An antibody Fv against a bacterial DUF86 domain-containing protein

The antibody covers a surface where two parts of the target lie side by side: the end of an internal helix with the loop that follows it, and the C-terminal helix leading into the tail. Charged side chains flank a small hydrophobic patch there. Nothing here was measured in a laboratory; the structures are predicted, and every effect is judged by computation.

Target sequence: MDKNIVYLRHILLATGKINEYVNRGGRKLFDKDTAIQDALIKQIEIIGEATRKISEEFKKDYPGVPWKKMVGMRDKLVHDYMGVDLEAVWKTAVEDIPELKKLIEKVLENLTPGT

Starting antibody: VH: DVQLQESGPSLVKPSQTLSLTCSVTGDTIGYAYISWIRKFPGNRLEYMGYVRRSGGTYYNPSLKSRISITRDTSKNQYYLDLNSVTTEDTATYYCANLALAYWGQGTLVTVSA VL: DIVLTQSPATLSVTPGNSVSLSCRASQSIGNYLHWYQQKSHESPRLLIKYASQSLSGIPSRFRGRGRGTRFRLSINSVETEDFGMYFCQQSLSLPLTFGGGTKLEIK

The predicted pose of the binder on its target:
Amino acid sequence: MDKNIVYLRHILLATGKINEYVNRGGRKLFDKDTAIQDALIKQIEIIGEATRKISEEFKKDYPGVPWKKMVGMRDKLVHDYMGVDLEAVWKTAVEDIPELKKLIEKVLENLTPGT
Amino acid sequence: DVQLQESGPSLVKPSQTLSLTCSVTGDTIGYAYISWIRKFPGNRLEYMGYVRRSGGTYYNPSLKSRISITRDTSKNQYYLDLNSVTTEDTATYYCANLALAYWGQGTLVTVSA
Amino acid sequence: DIVLTQSPATLSVTPGNSVSLSCRASQSIGNYLHWYQQKSHESPRLLIKYASQSLSGIPSRFRGRGRGTRFRLSINSVETEDFGMYFCQQSLSLPLTFGGGTKLEIK
């Protein structure tokens, strides 16, 4: 079993959950519902963790995927002394995640016949 | 999303090396792996092997001592070398992605004295 | 190597009639079976992936089914543009292998 495929599927699942939460009630619900805020942050953390576990050889095969940005997503959301940057969380969820989802889907589609 | 084109000589003499180039344009995800496939007279298709953008290869055991697949990522070109050819290597040669969803147009190579 | 056996080798059909093409694998390959069409002087065109999943733009008259060792491609109401070669291909293990093909020709 190729462990990279497992981590890619974890990333894909997380992006799908983020899309679901964003579409549940948009910015208004996000602003007032701390459970949705926490859910989005958690899914972004999962993407970073799974990406860190993907091999460097695999990442070299797919240089068009923003691997370093994916690992660092959580870091731009949290300040040691200010807590969570909710605007950055929302922007990441609505601007970056849909495109990331498409990229990961293409990667998995490119690999599928040999697995 | 991916376009592939084979190029190289159409005639090769026995005992020489057949050398082909696959030029690739489009989505970088689509050419993480490039495969070579050939179709013999009589419509038999044979998977020859692949190279990953990172350089790792797979070769069909039937060709392992004669085949080399390489790449130049700065040119987005992928290369097939088949050594010590005979008339039995006469075929149309294709490059494709790993999923075999995107194929080049193919190039006929005739091995003849 | 996994051997794919296609039958019949040639299938003559009058346009408007329906046909079914067979592919049998030498061992179970799950749903890792794909179908291609190749017309004269063209590259293979992927029609069906994973036994039954049509690619975008493929006419609905093409349907694939099967699992394990027995697979079929059906073409309902064959059109003149459908004549040519059809290949099955397995992706369970390397080397990837193809069936010997079925030629679909006008009767």
């Amino acid at each position: 079993m190729d462990k990279n495929i497992v981590y890619l599927r974890h990333i894909l699942l997380a992006t799908g959950k983020i899309n679901e939460y964003v579409n549940r009630g948009g910015r208004k619900l996000f602003d007032k519902d701390t459970a949705i805020q926490d859910a989005l942050i958690k899914q972004i953390e999962i993407i970073g963790e799974a990406t860190r576990k993907i091999s460097e050889e695999f990442k070299k095969d797919y240089p068009g995927v923003p691997w370093k940005k994916m690992v660092g997503m959580r870091d731009k959301l949290v300040h040691d002394y200010m807590g969570v940057d909710l605007e950055a969380v929302w922007k990441t969820a609505v601007e970056d995640i849909p495109e990331l989802k498409k990229l990961i889907e293409k990667v998995l589609e490119n690999l599928t016949p040999g697995t | 999303d991916v376009q592939l084109q084979e190029s190289g000589p159409s005639l090769v003499k026995p005992s020489q090396t057949l050398s082909l180039t696959c030029s690739v344009t489009g989505d970088t995800i689509g050419y993480a792996y490039i495969s070579w496939i050939r179709k013999f007279p009589g419509n038999r298709l044979e998977y020859m092997g692949y190279v990953r953008r990172s350089g790792g290869t797979y070769y069909n055991p039937s060709l392992k001592s004669r085949i080399s697949i390489t790449r130049d990522t700065s040119k987005n070109q992928y290369y097939l070398d088949l050594n010590s050819v005979t008339t039995e290597d006469t075929a149309t040669y294709y490059c494709a992605n790993l999923a075999l969803a995107y194929w080049g147009q193919g190039t006929l190579v005739t091995v003849s004295a | 190597d996994i051997v794919l056996t296609q039958s019949p080798a040639t299938l003559s059909v009058t346009p408007g009639n329906s046909v079914s093409l067979s592919c049998r694998a030498s061992q179970s390959i799950g749903n890792y079976l794909h179908w291609y069409q190749q017309k004269s002087h063209e590259s293979p065109r992927l029609l069906i992936k994973y036994a039954s999943q049509s690619l975008s733009g493929i006419p609905s008259r093409f349907r694939g089914r099967g699992r394990g060792t027995r697979f079929r491609l059906s073409i309902n109401s064959v059109e003149t543009e459908d004549f040519g070669m059809y290949f099955c291909q397995q992706s369970l293990s390397l080397p990837l292998t193809f069936g010997g093909g079925t030629k679909l020709e006008i009767k």

Residues are numbered sequentially along each chain. Antibody residues are marked heavy or light, and unmarked residues belong to the target. At the start, heavy I29 lies against Y62, V65, L103, K106 and V107, heavy A32 against D61 and Y62, and heavy Y33 against L111. Heavy R52, R53 and S54 gather around D61. Salt bridges join heavy D27 to K106 and light K49 to E109. Each design is made from the best design so far and compared with it.

With heavy Y31G, predicted binding is stronger. Neither residue makes steady contact from this position in CDR-H1, but heavy I29 trades L103 for packing and a backbone hydrogen bond with N110, and heavy R53 gains a hydrogen bond to the D61 backbone. Glycine may let the loop settle differently. The mutation is kept.

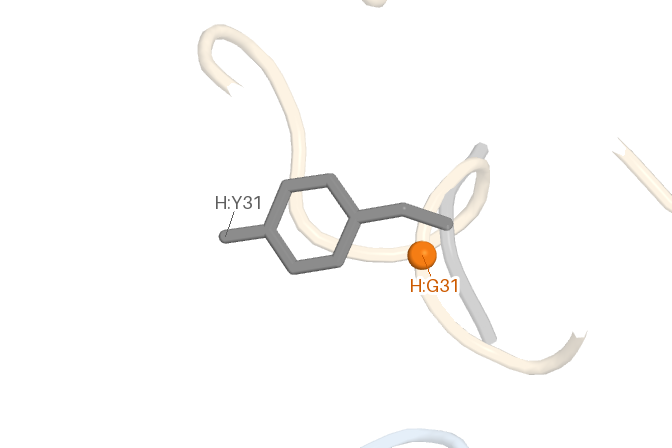
Heavy Y31G, with the old side chain gray and the new orange; target residues, blue in the close-ups, are too distant to be drawn here. Each close-up shows one of several predicted models, with close polar atoms joined by dashes; a bond that most other predictions lack is treated as absent in the text.

Heavy Y33K is expected to reduce affinity. The tyrosine rests on L111, whereas the lysine variant has no reliably modelled binding arrangement. In these surroundings, a flexible, charged side chain may be a poor substitute for the ring. Tyrosine stays.

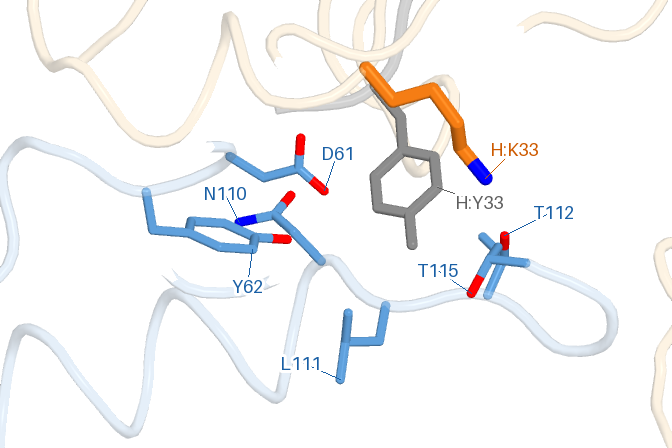
Heavy Y33K with target D61, Y62, N110, L111, T112 and T115.

Heavy G30Y brings a predicted gain. The glycine only grazes N110, while the tyrosine packs against it, probably adding contact surface at the end of the target's last helix. This becomes the best design so far.

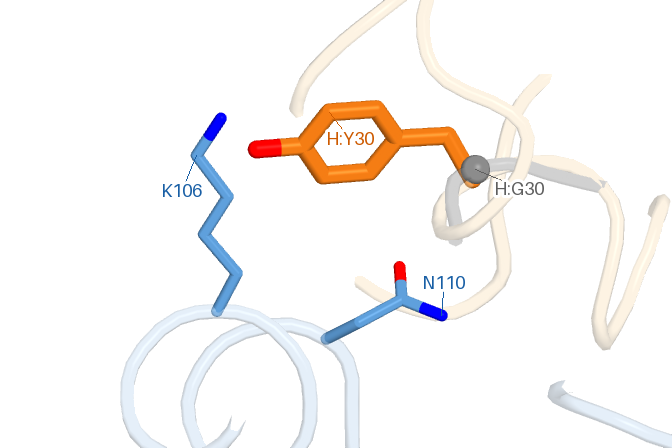
Heavy G30Y with target K106 and N110.

Combining heavy Y33K and heavy Y50Q gives a large predicted loss. The first removes the ring that lies on L111, and the second replaces a CDR-H2 tyrosine with no steady target contact. The complex cannot be modelled with confidence, so contacts do not apportion the loss. Neither mutation is retained.

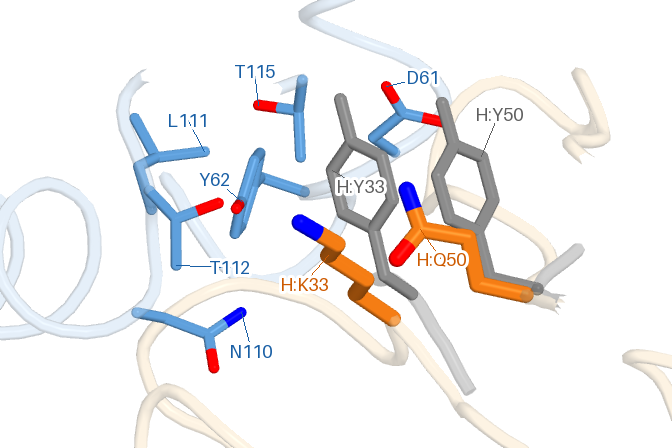
Heavy Y33K and Y50Q, laid onto the earlier design's pose, with target D61, Y62, N110, L111, T112 and T115.

Predicted binding is much weaker with heavy Y30K and light S91L. The lysine leaves N110 for K106, bringing like charges together. In CDR-L3, the leucine packs on T112 where serine brushed P113 and G114. Hydrogen bonds from heavy R53 to the D61 backbone and from heavy N97 to N110 disappear. Either mutation could be responsible, and both are dropped.

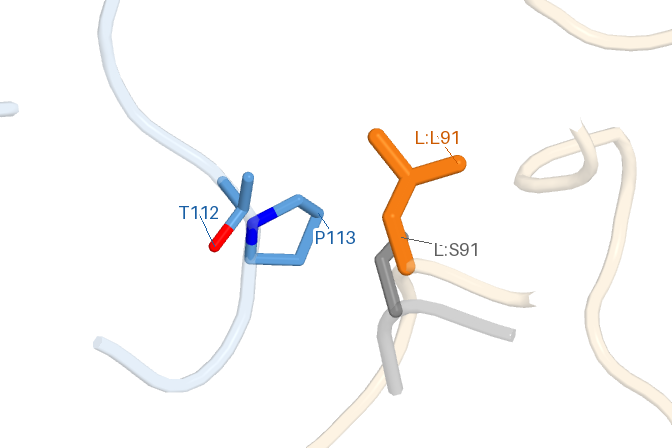
Light S91L with target T112 and P113.

Heavy R52K results in a predicted loss. In the best design so far, this CDR-H2 arginine forms salt bridges with both E57 and D61, while lysine reaches only D61. The broader guanidinium group seems better suited to this acidic helix end, and arginine remains.

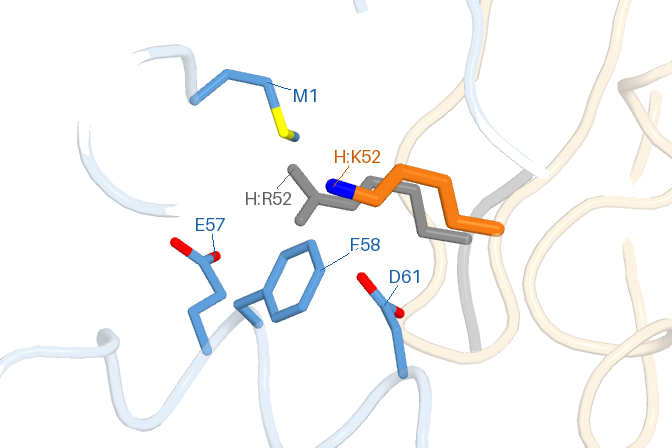
Heavy R52K with target M1, E57, F58 and D61.

Heavy N97Q is expected to reduce affinity sharply. The asparagine, in CDR-H3, hydrogen-bonds to N110, and with glutamine no dependable pose emerges. The amide is the same but reaches one methylene farther, which suggests that its placement matters. The mutation is discarded.

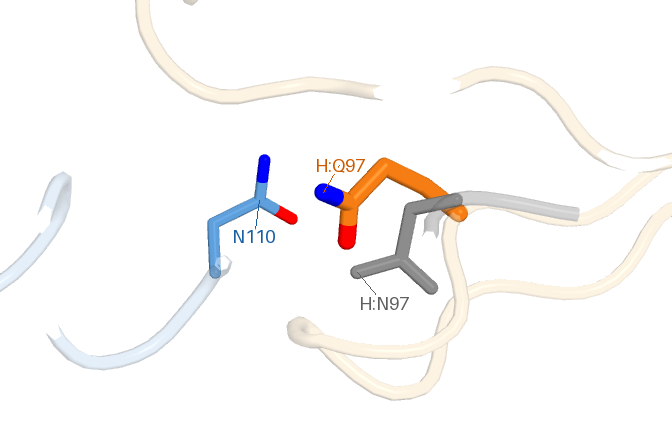
Heavy N97Q, laid onto the earlier design's pose, with target N110.

For heavy R53W, predicted binding is weaker. Tryptophan still packs on D61 and P63 but lacks the arginine's hydrogen bond to the D61 backbone. Heavy I29 also loses its bond to N110, and heavy R52 its packing on E57. New packing by heavy D27 on K106 and heavy A99 on N110 apparently does not compensate, so arginine stays.

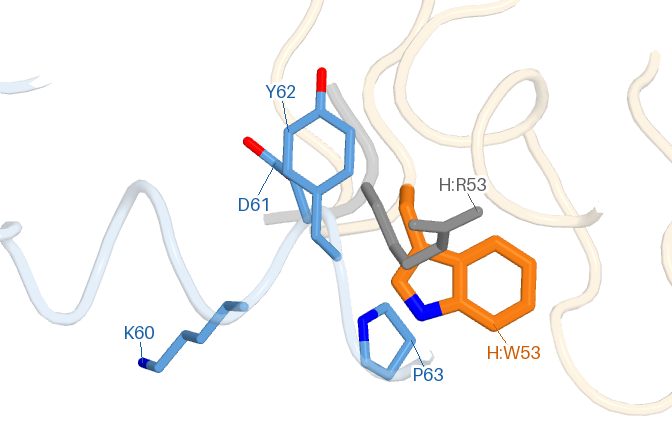
Heavy R53W with target K60, D61, Y62 and P63.

Heavy D27Y together with light Y32L produces a large predicted loss. The salt bridge to K106 gives way to simple packing, while the CDR-L1 leucine meets P113 where tyrosine had no steady contact. Losing the charge pair is a plausible cause, though the mutations are not separated. Both are set aside.

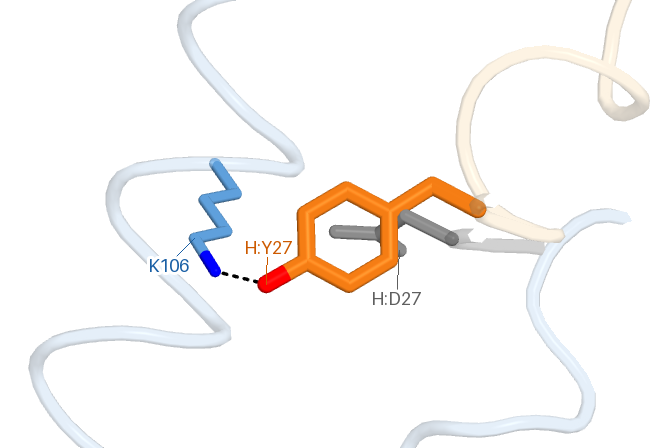
Heavy D27Y with target K106.

Heavy Y33K paired with heavy L98A is expected to enhance affinity. Both original side chains lie on L111. Now the lysine lightly touches T112 and T115, and the CDR-H3 alanine packs on N110 and makes a backbone hydrogen bond to T112. Heavy A99 gains contact with N110 and light Y50 with P113, although heavy R52 lets go of E57. Since the lysine alone was unfavorable earlier, the smaller alanine may allow the tail to sit in a way that accommodates it. Both mutations are carried forward.

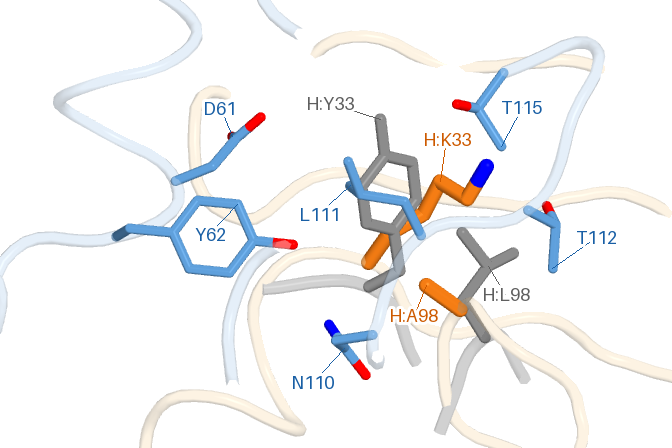
Heavy L98A and Y33K with target D61, Y62, N110, L111, T112 and T115.

With heavy S54R and light Y32F, predicted binding is far weaker. Arginine forms salt bridges with E57 and D61 but gives up the serine's side-chain and backbone hydrogen bonds to D61. Phenylalanine packs on P113, as the tyrosine by now does. Close hydrogen bonding may be worth more here than added charge, but the lost tyrosine hydroxyl could also matter. The pair is not kept.

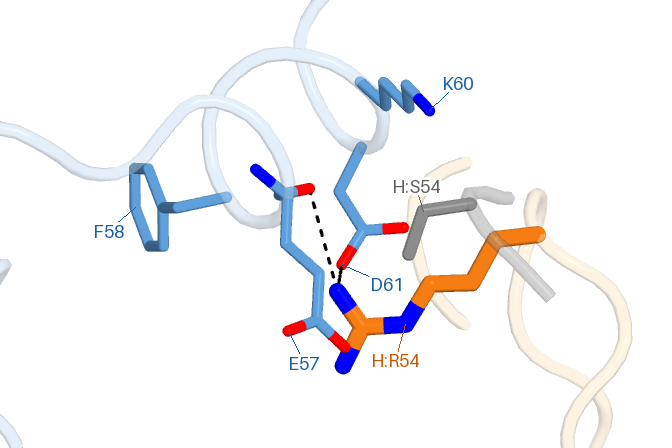
Heavy S54R with target E57, F58, K60 and D61.

A large predicted loss follows heavy Y30I with heavy S54T. At heavy position 30, a light touch on K106 and N110 shrinks to N110 alone. Threonine keeps a side-chain hydrogen bond to D61 but loses the backbone one, and packs on K60 and D61 instead of E57. Its extra methyl may disturb a close fit, though the isoleucine cannot be excluded. Neither is adopted.

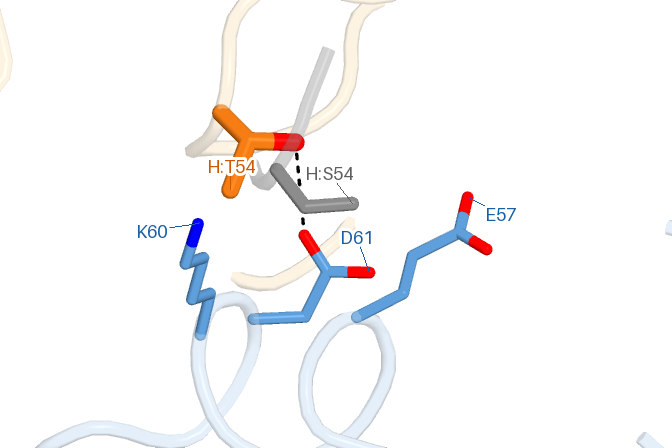
Heavy S54T with target E57, K60 and D61.

Heavy N97L makes predicted binding much weaker. Leucine is close to asparagine in size but cannot form its hydrogen bond to N110. Heavy I29 also loses N110 and heavy A98 its bond to T112, while heavy A99 picks up packing on T112. Taken with the glutamine result, this suggests that both length and polarity count. Asparagine remains.

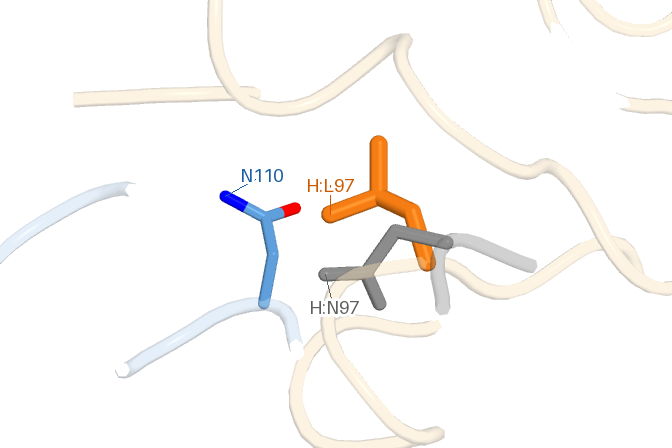
Heavy N97L with target N110.

Light Y50R leaves predicted affinity about the same. The CDR-L2 tyrosine packs on P113, which the arginine only skims, so the ring appears dispensable. The best design so far is unchanged.

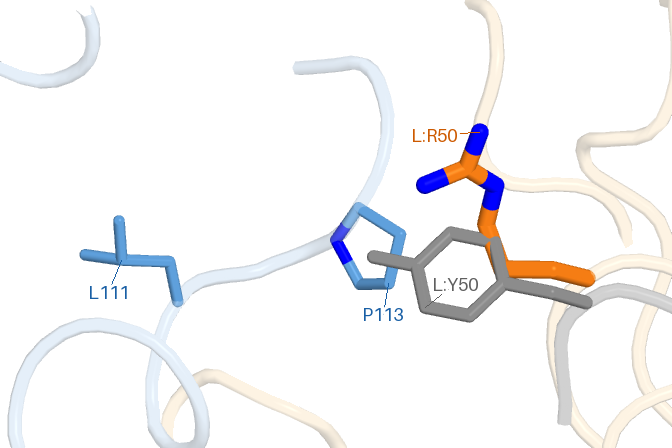
Light Y50R with target L111 and P113.

Heavy R53T with light Y50F is expected to reduce affinity. Phenylalanine preserves the contact with P113. Threonine packs on D61 and P63 but, like tryptophan, lacks the bond to the D61 backbone, and heavy I29 again loses its bond to N110. Heavy Y30 and Y102 gain hydrogen bonds to E109, seemingly without making up the difference. The recurring pattern hints at heavy position 53, without isolating it. Both mutations are dropped.

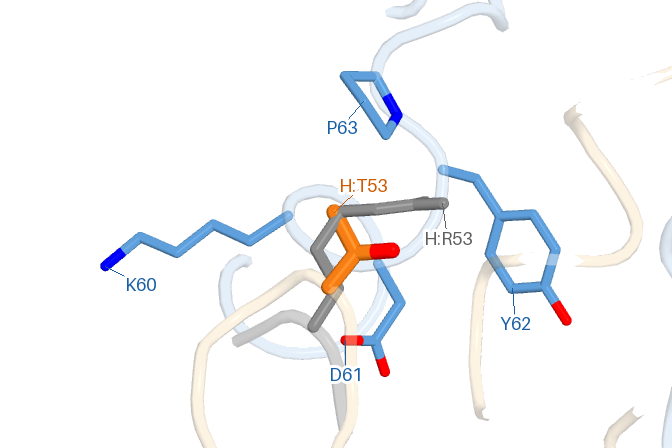
Heavy R53T with target K60, D61, Y62 and P63.

Heavy K33Y and light Y32F together bring a large predicted loss. The restored tyrosine packs on T112, and the phenylalanine has no steady hold on P113. Light S91 gains a backbone bond with G114 and light L96 meets P113, but heavy A98 and A99 leave N110, and the heavy A98 bond to T112 breaks. The tail seems to shift away from CDR-H3, through either mutation or both. Neither is kept.

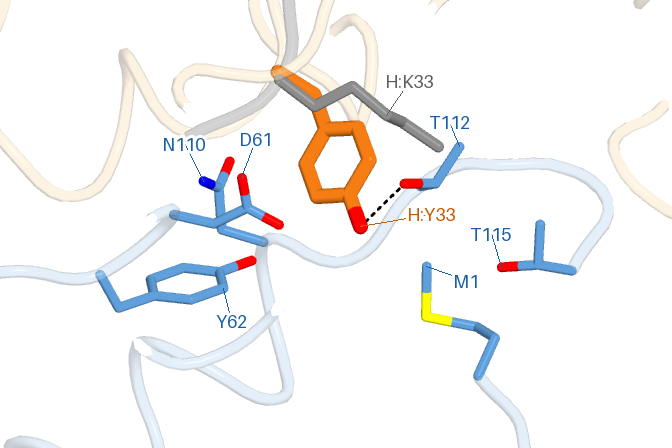
Heavy K33Y with target M1, D61, Y62, N110, T112 and T115.

Predicted binding is far weaker with heavy A32M. Alanine sits against D61 and Y62, and the methionine variant cannot be placed confidently on the target. There is probably too little room for the longer side chain, and alanine stays.

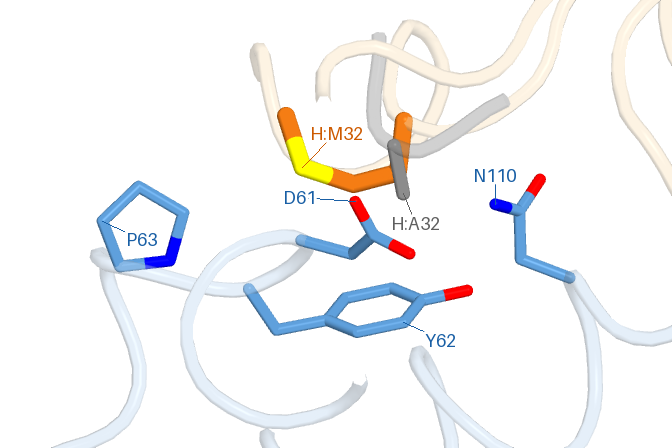
Heavy A32M with target D61, Y62, P63 and N110.

Light Y50R combined with light L92T yields a predicted gain. Arginine packs on P113 as tyrosine did, and the CDR-L3 threonine brushes G114 and T115 where leucine brushed only G114. Because the arginine alone made no clear difference, the threonine seems to matter, by itself or in partnership with it. These small contact changes do not explain the gain. Both mutations are kept.

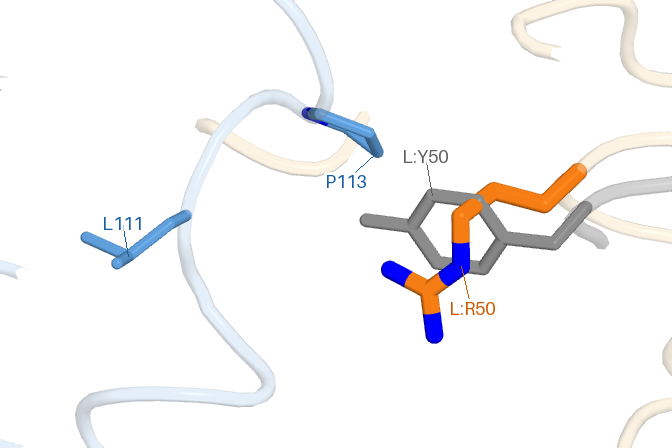
Light Y50R with target L111 and P113.

This is the best design overall, carrying heavy G30Y, Y31G, Y33K and L98A with light Y50R and L92T. Its interface is modelled with confidence, and its predicted binding is much stronger than that of the starting antibody.

Final antibody: VH: DVQLQESGPSLVKPSQTLSLTCSVTGDTIYGAKISWIRKFPGNRLEYMGYVRRSGGTYYNPSLKSRISITRDTSKNQYYLDLNSVTTEDTATYYCANAALAYWGQGTLVTVSA VL: DIVLTQSPATLSVTPGNSVSLSCRASQSIGNYLHWYQQKSHESPRLLIKRASQSLSGIPSRFRGRGRGTRFRLSINSVETEDFGMYFCQQSTSLPLTFGGGTKLEIK

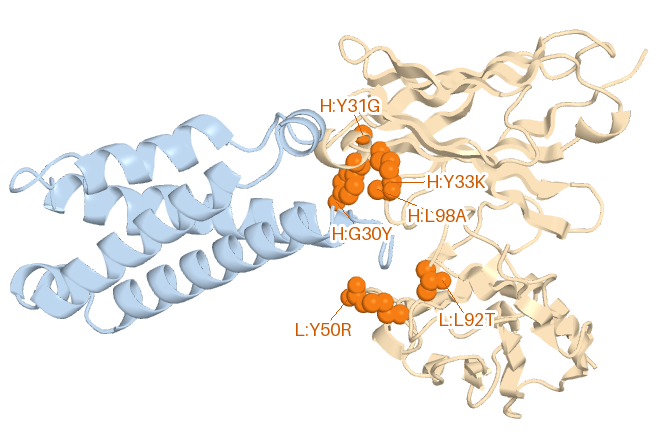
The final complex, with the target pale blue, the antibody pale orange and side chains that differ from the start as orange spheres.

The predictions favor a binder that holds D61, N110 and the target's tail together. Around D61, they favor arginines at heavy 52 and 53 for a salt bridge and a bond to the target backbone, a small hydrogen-bonding serine at heavy 54, and alanine at heavy 32. On the last helix, they favor aspartate at heavy 27 opposite K106, isoleucine and tyrosine packing from heavy 29 and 30, and glycine beside them at heavy 31. N110 is best met by asparagine at heavy 97 and the alanines at heavy 98 and 99.

Along the tail, the favored arrangement pairs alanine at heavy 98 with lysine at heavy 33, both hydrogen-bonded to T112. Light Y32, H34, R50 and S91 surround P113, with the small, polar light T92 nearby. The predictions argue against bulk at heavy 32, a longer or nonpolar residue at heavy 97, and lysine at heavy 33 while leucine remains at heavy 98. More generally, they disfavor giving up the hydrogen bonds to D61 and N110 in exchange for extra packing or charge.